The starting design is an antibody Fv that sits against the ribosomal silencing factor RsfS from Pseudomonadota, mostly through its heavy chain. Every structure and binding effect here is computed rather than measured, and may be mistaken.

Target sequence: MNANELKTLVEHSLAELKAVDVETIDLAGKTDIADYMIVASGTSDRHLHALADKVHDDSKAAGHPPLGMEGEDSRDWVLVDLGDIIVHLMRPETRELYALEKLWSLPPTRS

Starting design: VH: QVQLVQSGAEVKKPGASVKVSCKAFGYKFHYYPLHWVRQAPGQGLEWVGWIDILFDDANYAQKFQGRVTMTRDTSISTAYMELSRLRSDDTAVYYCARDKGPAHAPYIWGQGTMVTVSS VL: DIQMTQSPSSVSASVGDRVTIACRASESVSNLLNWYQQRPGKAPQLLIYAASRLDSGVPSRFSGSGSGTDFTLTINSLQPEDFATYYCQQDYNGSWTFGGGTKLEIK

A model of the two together, with the target as the first chain:
């Protein structure tokens, strides 16, 4: 599964569980460590963990088991590392406060 | 365990350069930005700058712009800070420190590297 | 460039006392303010993050409050191990700025 196919899988997994404000950022020209960063929000800590579990399980079932997860016991921020894709799952208030898209010198948001 | 281990103490003459290393253990190096902070003897903490490990992109405090370079080597989980044109008021302990991340993970600090600049 | 003003610069106190240390930011940092304890010859150690959240293993006699520009660290019932220097630090927008420090000395 190439990075574009994995990106589509993750976007679908997040949409299936009604993730809020899913943002996919193309990292071409910014780094060679990963191809995409996906940022999405959950409406509760339970919703965040469901999203993280869904991304984890669907990626694993597709033959692309995650390389790691951080913040599994968190109430507001979980990271799922798929190698080619880094997924940040955040409560809306935490996402606004930390502004990963802005702090990490990423291009402005696009659709 | 999660830790940052820095290179040993350095003694330099004015006008020389120093390069301090910071090796990460127990976590994925590119998940977190890394900061450099110094502390002159008997003084407070002074931010030198930070490097975004994922993007290899550094930002420096204005005071150090033009004299400091921050780099990293992800293959060995190591960051570097090089300070050039040293003068006696650069004498300080230099720390690396990991930024915040998922679960507001603790800001981990290295043990510090003493840099002494004397004639 | 966000400036952090910390007061007082030093405090003399006895075991069992309550101490309050103030930190003011030149502009809002929301709740992205940390407190550190530093013992002589050691790296700073995190006490409080996000203004009021205790780091793992930090005793409950430490507490933080505030948001925006005005923040407070409170130490209730001082213990011998609490005599150290304390720093506030803003973590807003990627750059870091530290307060000037507060040295807490035994009376």
């Amino acid at each position: 599964m190439n990075a574009n196919e994995l990106k589509t899988l993750v976007e679908h997994s997040l949409a299936e569980l009604k993730a809020v404000d899913v943002e996919t950022i193309d990292l071409a020209g910014k780094t060679d460590i990963a191809d995409y960063m996906i940022v999405a929000s959950g409406t509760s800590d339970r919703h965040l963990h469901a999203l993280a579990d869904k991304v984890h399980d669907d990626s694993k079932a597709a033959g692309h088991p995650p390389l790691g997860m951080e913040g599994e016991d968190s109430r507001d921020w979980v990271l799922v590392d798929l190698g080619d894709i880094i997924v940040h799952l955040m409560r809306p208030e935490t996402r606004e406060l930390y502004a990963l898209e802005k702090l990490w010198s990423l291009p402005p948001t696009r659709s | 365990q999660v830790q940052l281990v820095q290179s040993g103490a350095e003694v330099k003459k004015p006008g020389a350069s120093v390069k301090v290393s910071c090796k990460a253990f127990g976590y994925k190096f590119h998940y977190y930005p890394l900061h450099w902070v110094r502390q002159a003897p008997g003084q407070g903490l002074e931010w030198v700058g930070w490097i975004d490990i994922l993007f290899d992109d550094a930002n420096y405090a204005q005071k150090f712009q033009g004299r400091v370079t921050m780099t990293r080597d992800t293959s060995i989980s190591t960051a570097y800070m090089e300070l050039s044109r040293l003068r006696s008021d650069d004498t300080a302990v230099y720390y690396c420190a990991r930024d915040k991340g998922p679960a507001h993970a603790p800001y981990i600090w290295g043990q510090g590297t003493m840099v002494t600049v004397s004639s | 460039d966000i400036q952090m003003t910390q007061s007082p610069s030093s405090v003399s106190a006895s075991v069992g006392d309550r101490v309050t240390i103030a930190c003011r930011a030149s502009e809002s940092v929301s709740n992205l303010l940390n407190w550190y304890q530093q013992r002589p010859g050691k790296a700073p150690q995190l006490l409080i993050y996000a203004a009021s959240r205790l780091d793992s293993g930090v005793p409950s006699r430490f507490s933080g409050s505030g948001s925006g520009t005005d923040f407070t660290l409170t130490i209730n019932s001082l213990q011998p191990e609490d005599f150290a220097t304390y720093y506030c630090q803003q973590d807003y927008n990627g750059s870091w700025t530290f307060g000037g420090g507060t040295k807490l000395e035994i009376k």

Residues are numbered sequentially along each chain. In CDR-H1, heavy-chain Tyr31 and Tyr32 hydrogen-bond to Asp81 and Glu70, respectively, on the target's strands. In CDR-H2, heavy-chain Leu54 and Phe55 rest against the target loop around Thr31. CDR-H3 reaches target Asp76 and Trp77, while light-chain Leu32 meets a target helix at Leu97 and Tyr98. Each trial is built on and compared with the reference, the best design so far.

What happens with leucine in place of heavy-chain Ala103, in CDR-H3? The mutation is predicted to impair binding severely. The alanine only grazes target Gly71, and with leucine the antibody has no reliable placement. The larger side chain may not fit the loop as it lies here.

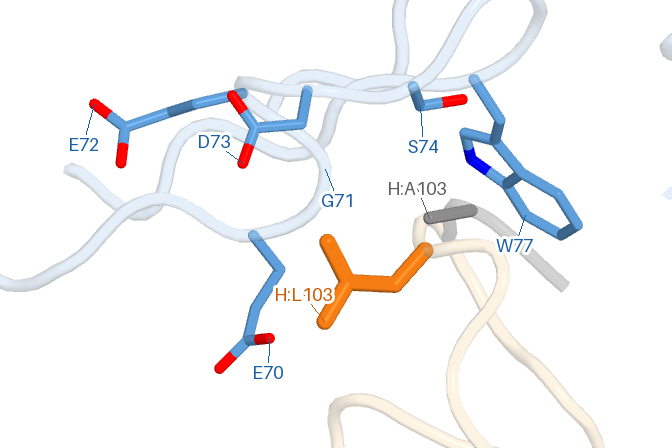
Leucine (orange) in place of heavy-chain Ala103 (gray), with target residues including Gly71 and Trp77 in blue. Only one of the repeated predictions is pictured each time, with dashes for its possible hydrogen bonds; the text counts only contacts that most of the models share.

How does the design fare with phenylalanine in place of heavy-chain His30, histidine in place of heavy-chain Tyr31 and leucine in place of light-chain Gly94? Predicted binding is about the same, so the reference stays. Heavy-chain Phe30 adds target Ile86, heavy-chain His31 hydrogen-bonds to both target Glu70 and Asp81, and the CDR-L3 leucine reaches target Lys102. Heavy-chain Asp52, meanwhile, leaves target Trp104. Extra contacts need not add up to a gain.

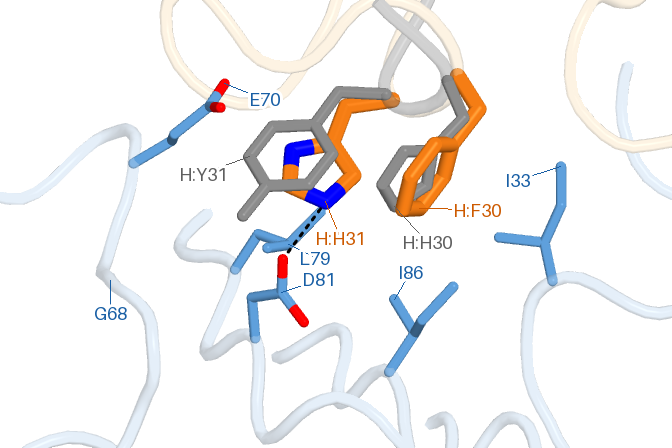
Phenylalanine and histidine in place of heavy-chain His30 and Tyr31, near target Ile33, Glu70 and Asp81.

Does leucine in place of heavy-chain Asp57, in CDR-H2, matter? It leaves predicted binding essentially unchanged and is not kept. The aspartate only brushes target Ser105, and leucine finds no lasting partner, so its hydrophobic surface apparently goes unused.

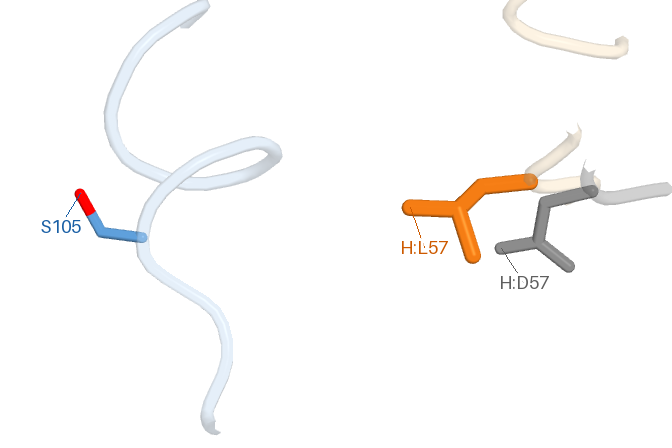
Leucine in place of heavy-chain Asp57, beside target Ser105.

What about serine in place of light-chain Asp91, in CDR-L3? This is predicted to improve binding, and the variant becomes the reference. Neither residue makes steady contact with the target, but the antibody shifts. Heavy-chain Tyr32 gains target Trp77 and heavy-chain Phe55 gains target Met37, while other contacts lapse, including that of heavy-chain Lys100 with target Tyr98. The effect seems indirect, and the contacts do not settle its cause.

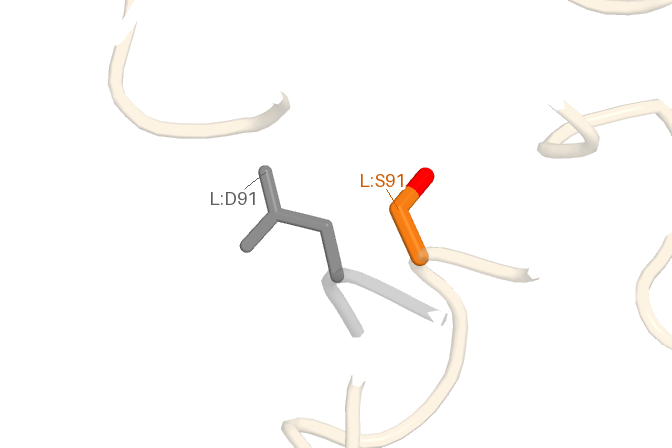
Serine in place of light-chain Asp91, with no target residue close enough to draw.

What follows from phenylalanine in place of light-chain Leu32 and aspartate in place of light-chain Arg53? Predicted binding holds level, and neither is kept. Although the pose moves, the CDR-L1 phenylalanine covers the same target Leu97 and Tyr98 as leucine. The CDR-L2 arginine only skims target Asp76 in this reference, so reversing its charge probably sacrifices little.

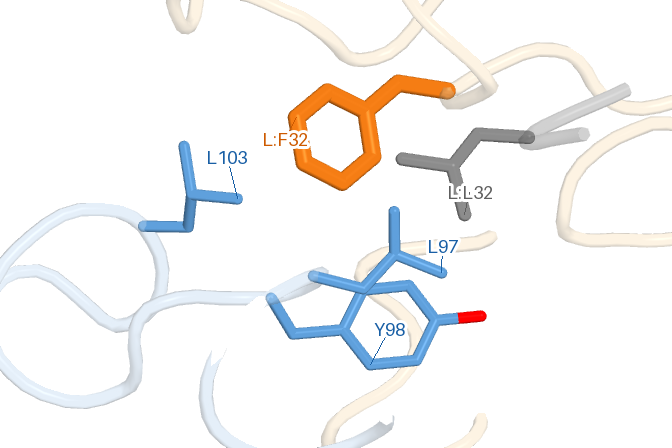
Phenylalanine in place of light-chain Leu32, near target Leu97 and Tyr98.

How does the heavy chain respond to arginine in place of Tyr31, asparagine in place of Pro102 and tryptophan in place of His104? Together they are predicted to impair binding greatly, and no dependable pose emerges. In the reference, the tyrosine bonds to target Asp81, the proline lies against target Trp77, Met90, Thr94 and Leu100, and the histidine meets target Tyr98. Polar asparagine may suit the proline's largely hydrophobic surroundings poorly, but the blame cannot be apportioned.

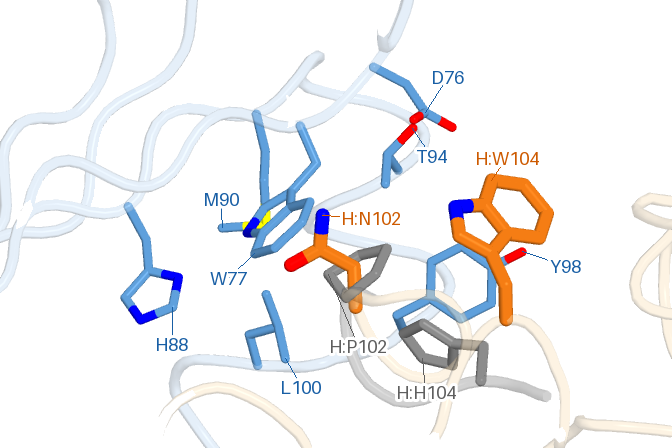
Asparagine and tryptophan in place of heavy-chain Pro102 and His104, overlaid on the reference pose near target Trp77 and Tyr98.

What do threonines in place of heavy-chain Leu54 and Phe55 do alongside leucine in place of heavy-chain Pro102? They are predicted to impair binding sharply, leaving the complex uncertain. The original CDR-H2 pair covers a hydrophobic patch that includes target Leu27, Ile33, Met37, Ile86 and Trp104. Small, polar threonines probably cannot do the same, though the loss of proline's rigidity may also matter.

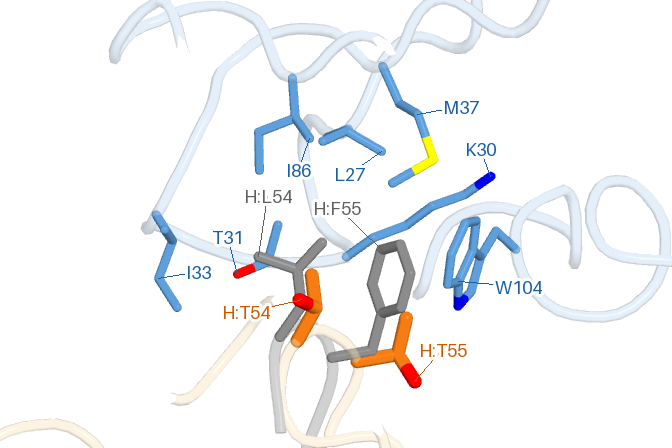
Threonines in place of heavy-chain Leu54 and Phe55, overlaid on the reference pose near target Leu27, Ile33 and Trp104.

And arginine in place of heavy-chain His30, with tryptophan in place of heavy-chain Asp52? A large impairment of binding is predicted. The histidine rests on target Ile33, and the CDR-H2 aspartate lies at the edge of target Leu103 and Trp104. Either bulkier replacement could crowd the interface, but there is no trustworthy pose to check.

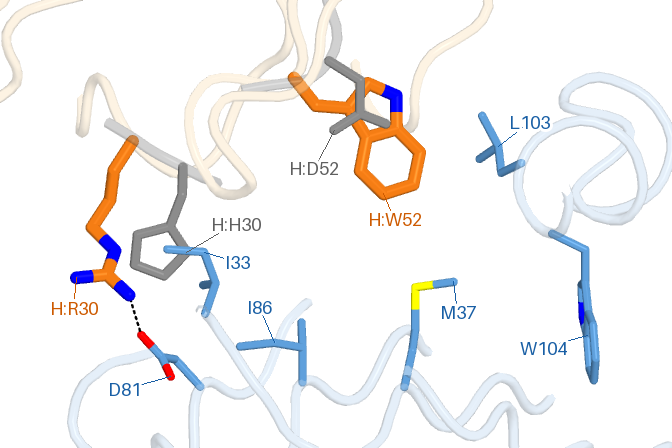
Arginine and tryptophan in place of heavy-chain His30 and Asp52, near target Ile33, Leu103 and Trp104.

What comes of glycines in place of heavy-chain Leu54 and Phe55? The pair is predicted to impair binding severely, with no convincing placement on the target. Glycine could in principle keep the leucine's backbone hydrogen bond to target Thr31, but it offers the hydrophobic patch nothing and makes the loop more flexible. With CDR-H3 unmutated, this trial points to the CDR-H2 pair itself.

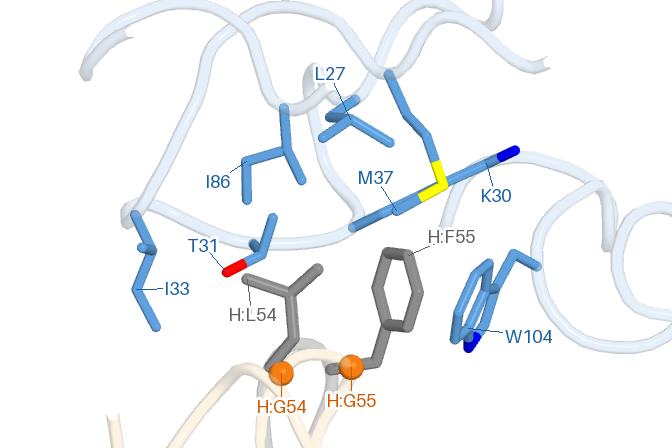
Glycines in place of heavy-chain Leu54 and Phe55, overlaid on the reference pose near target Thr31, Ile33 and Trp104.

How does tryptophan in place of heavy-chain Phe55 compare? It is predicted to impair binding. The new ring keeps target Leu27 and Lys30 but trades Thr31, Met37 and Trp104 for Leu103. The antibody shifts, and light-chain Leu32 loses target Tyr98. This site appears to select for shape as well as hydrophobicity.

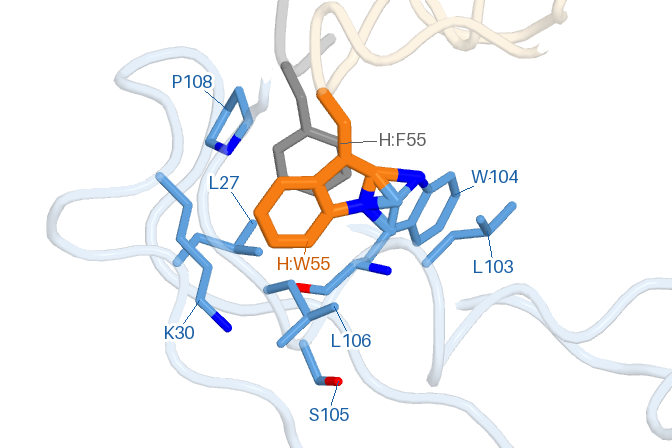
Tryptophan in place of heavy-chain Phe55, near target Leu27, Lys30 and Leu103.

What does valine in place of heavy-chain Ala103 bring? Little change in binding is predicted, and the reference stands. Valine reaches target Lys102, which also forms a salt bridge with heavy-chain Asp52 in the altered pose. However, heavy-chain Trp50 and Phe55 lose target Leu103 and Trp104, respectively, so gains and losses may cancel.

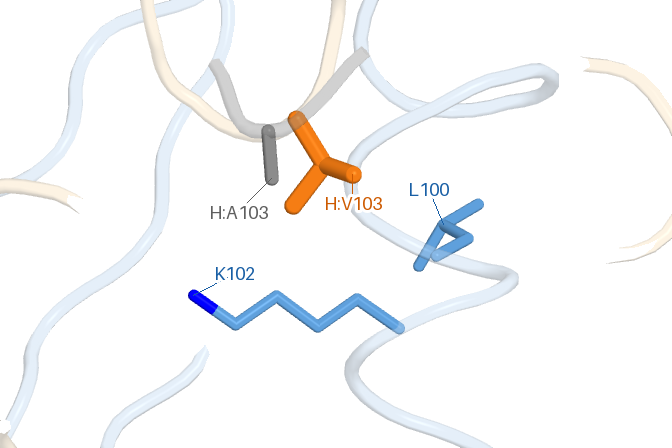
Valine in place of heavy-chain Ala103, near target Leu100 and Lys102.

What if the heavy chain has glutamine in place of His30, phenylalanine in place of Tyr31 and glutamate in place of Asp57? This combination is predicted to impair binding greatly. Glutamine still meets target Ile33, and glutamate hardly reaches the target. Phenylalanine, lacking tyrosine's hydroxyl, loses the hydrogen bond to target Asp81 and the contact with Glu70. That is a plausible but unisolated cause, even though heavy-chain Lys28 now pairs with target Asp81.

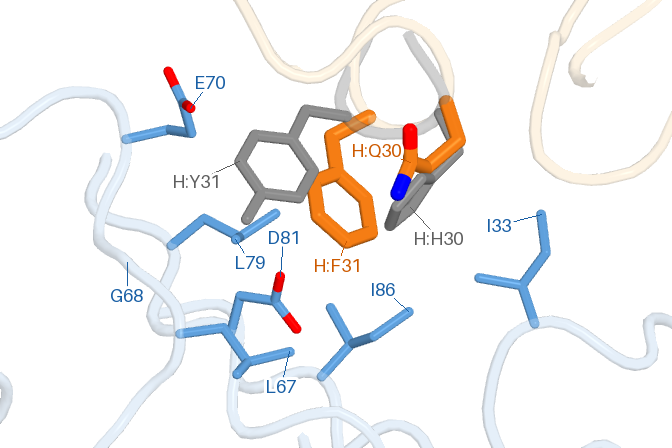
Glutamine and phenylalanine in place of heavy-chain His30 and Tyr31, near target Ile33, Glu70 and Asp81.

Where do tryptophan in place of heavy-chain His30 and histidine in place of heavy-chain Phe55 lead? They are predicted to impair binding strongly, and the pose is unresolved. Histidine may be too polar to replace phenylalanine against target Leu27 and Trp104, or tryptophan too large beside target Ile33.

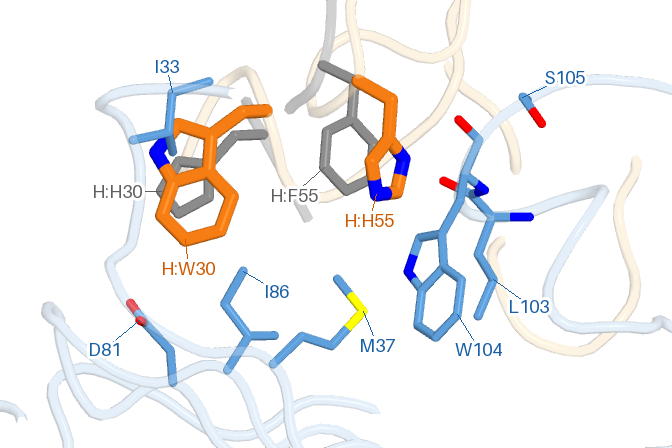
Tryptophan and histidine in place of heavy-chain His30 and Phe55, near target Ile33, Met37 and Trp104.

What if the heavy chain carries glutamine in place of Asp52, phenylalanine in place of Gly101 and valine in place of Ala103? The set is predicted to improve binding, and all three enter the reference. Where glycine scarcely reached target Trp77, the CDR-H3 phenylalanine nestles among Trp77, His88, Leu100 and Trp104. Glutamine meets target Leu103, valine meets target Tyr98, and heavy-chain His104 hydrogen-bonds to that tyrosine's backbone. Filling an aromatic pocket is an attractive explanation, though the credit belongs to the set.

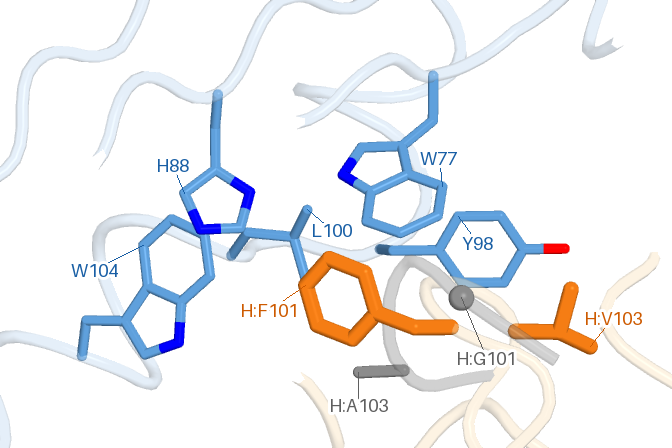
Phenylalanine and valine in place of heavy-chain Gly101 and Ala103, near target Trp77, His88, Tyr98 and Trp104.

How do arginines in place of heavy-chain Tyr31 and Leu54 perform? They are predicted to impair binding severely, and no credible pose remains. Arginine might seem a match for target Glu70 and Asp81, but the tyrosine also lies on target Leu79, and the leucine on target Ile33 and Ile86. Flexible, charged side chains probably replace that packing poorly.

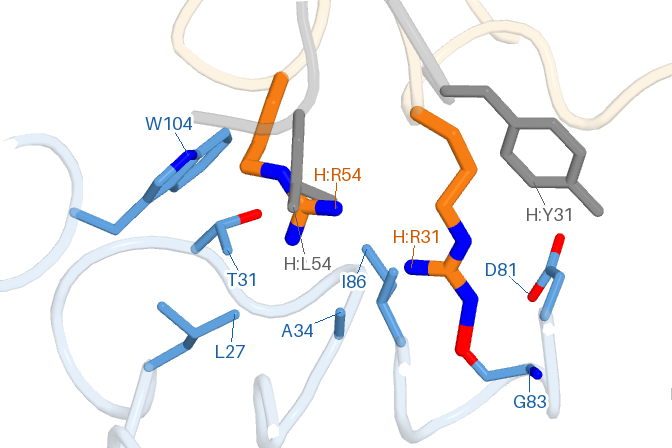
Arginines in place of heavy-chain Tyr31 and Leu54, near target Thr31, Asp81 and Ile86.

What results when the heavy chain takes phenylalanine in place of Tyr31, proline in place of Phe101 and threonine in place of Val103? Binding is predicted to be greatly impaired. The hydrogen bond to target Asp81 disappears again, proline retains only Trp77 of the target pocket, and threonine draws away from target Tyr98, whose backbone bond to heavy-chain His104 also goes. New salt bridges elsewhere apparently cannot compensate.

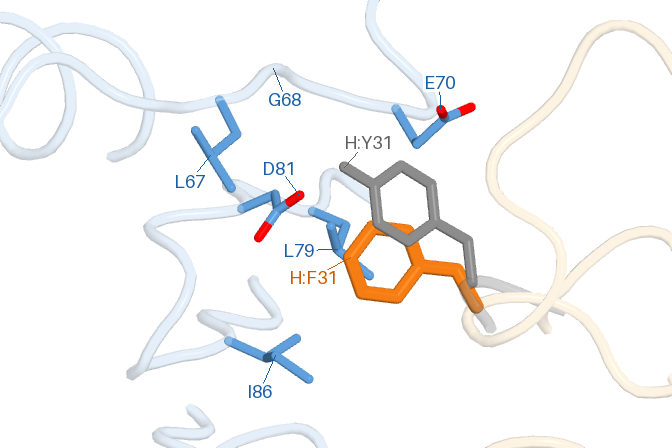
Phenylalanine in place of heavy-chain Tyr31, near target Glu70, Leu79 and Asp81.

How about asparagine in place of Tyr31, phenylalanine in place of Gln52 and leucine in place of Phe101, all in the heavy chain? These are predicted to impair binding. Asparagine keeps the bond to target Asp81 but loses Glu70, phenylalanine still meets target Leu103, and leucine holds only Trp77 of the target pocket. The surviving hydrogen bond may be why the setback is smaller than in the previous trial.

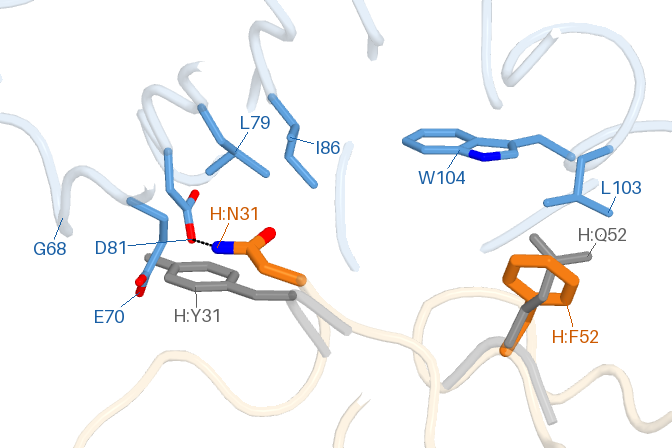
Asparagine and phenylalanine in place of heavy-chain Tyr31 and Gln52, near target Leu79, Asp81 and Leu103.

What is the effect of tryptophan in place of heavy-chain Asp57 with valine in place of light-chain Leu32? The pair is predicted to improve binding, and both are kept. Where aspartate only skirted the target's C-terminal loop, tryptophan spreads across target Lys30, Trp104, Leu106, Pro107 and Pro108, and heavy-chain Asn59 joins it at Pro108. Valine preserves the contacts with target Leu97 and Tyr98. The broad ring is the likelier contributor, though neither mutation is tested alone.

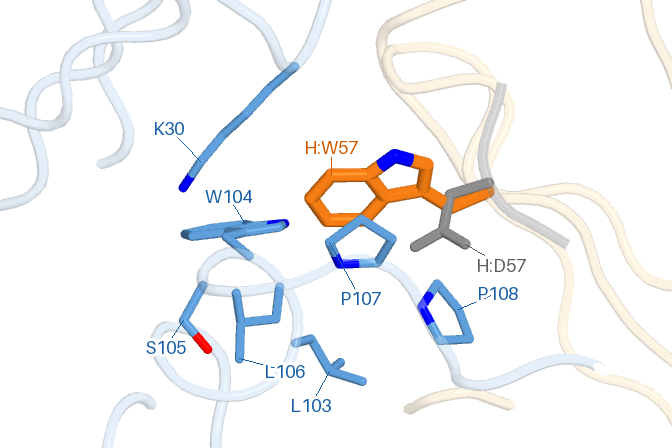
Tryptophan in place of heavy-chain Asp57, near target Lys30, Trp104, Leu106, Pro107 and Pro108.

This variant is the best of the series and is predicted to bind far better than the start. It carries heavy-chain Gln52, Trp57, Phe101 and Val103, with light-chain Val32 and Ser91.

Final design: VH: QVQLVQSGAEVKKPGASVKVSCKAFGYKFHYYPLHWVRQAPGQGLEWVGWIQILFDWANYAQKFQGRVTMTRDTSISTAYMELSRLRSDDTAVYYCARDKFPVHAPYIWGQGTMVTVSS VL: DIQMTQSPSSVSASVGDRVTIACRASESVSNVLNWYQQRPGKAPQLLIYAASRLDSGVPSRFSGSGSGTDFTLTINSLQPEDFATYYCQQSYNGSWTFGGGTKLEIK

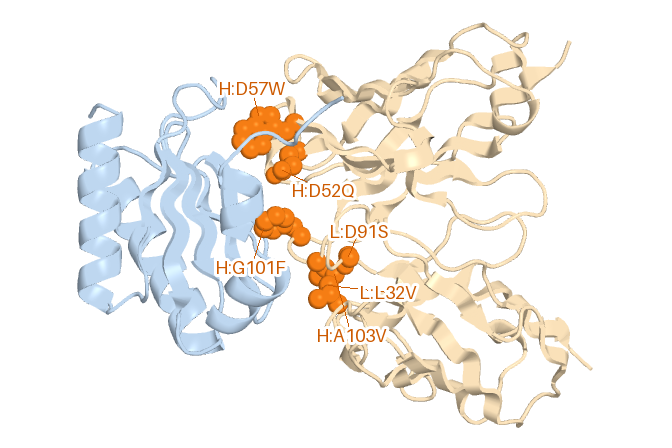
The whole final complex, with the target pale blue, the binder pale orange and side chains that differ from the start as orange spheres.

The predictions favor a binder that combines hydrogen bonds to the target's acidic strand residues with well-fitted hydrophobic packing. Heavy-chain Tyr31 and Tyr32 supply the bonds to target Asp81 and Glu70. At heavy-chain position 31, a ring that can donate a hydrogen bond seems best: histidine is tolerated in one combination, whereas every variant with phenylalanine or arginine there ranks far lower.

For packing, the predictions favor heavy-chain Leu54 and Phe55 on the patch around target Leu27 and Ile33. The best combinations add an aromatic ring at heavy-chain 101 between target Trp77 and Trp104, and a broad one at heavy-chain 57 against the C-terminal loop. Compact nonpolar residues at heavy-chain 102 and 103 and a hydrophobic one at light-chain 32 cover the helix around target Tyr98, while serine is preferred to aspartate at light-chain 91. The predictions argue against small, polar or charged replacements for the heavy-chain 54 and 55 pair, tryptophan at heavy-chain 55 and, at least in the starting pose, leucine at heavy-chain 103.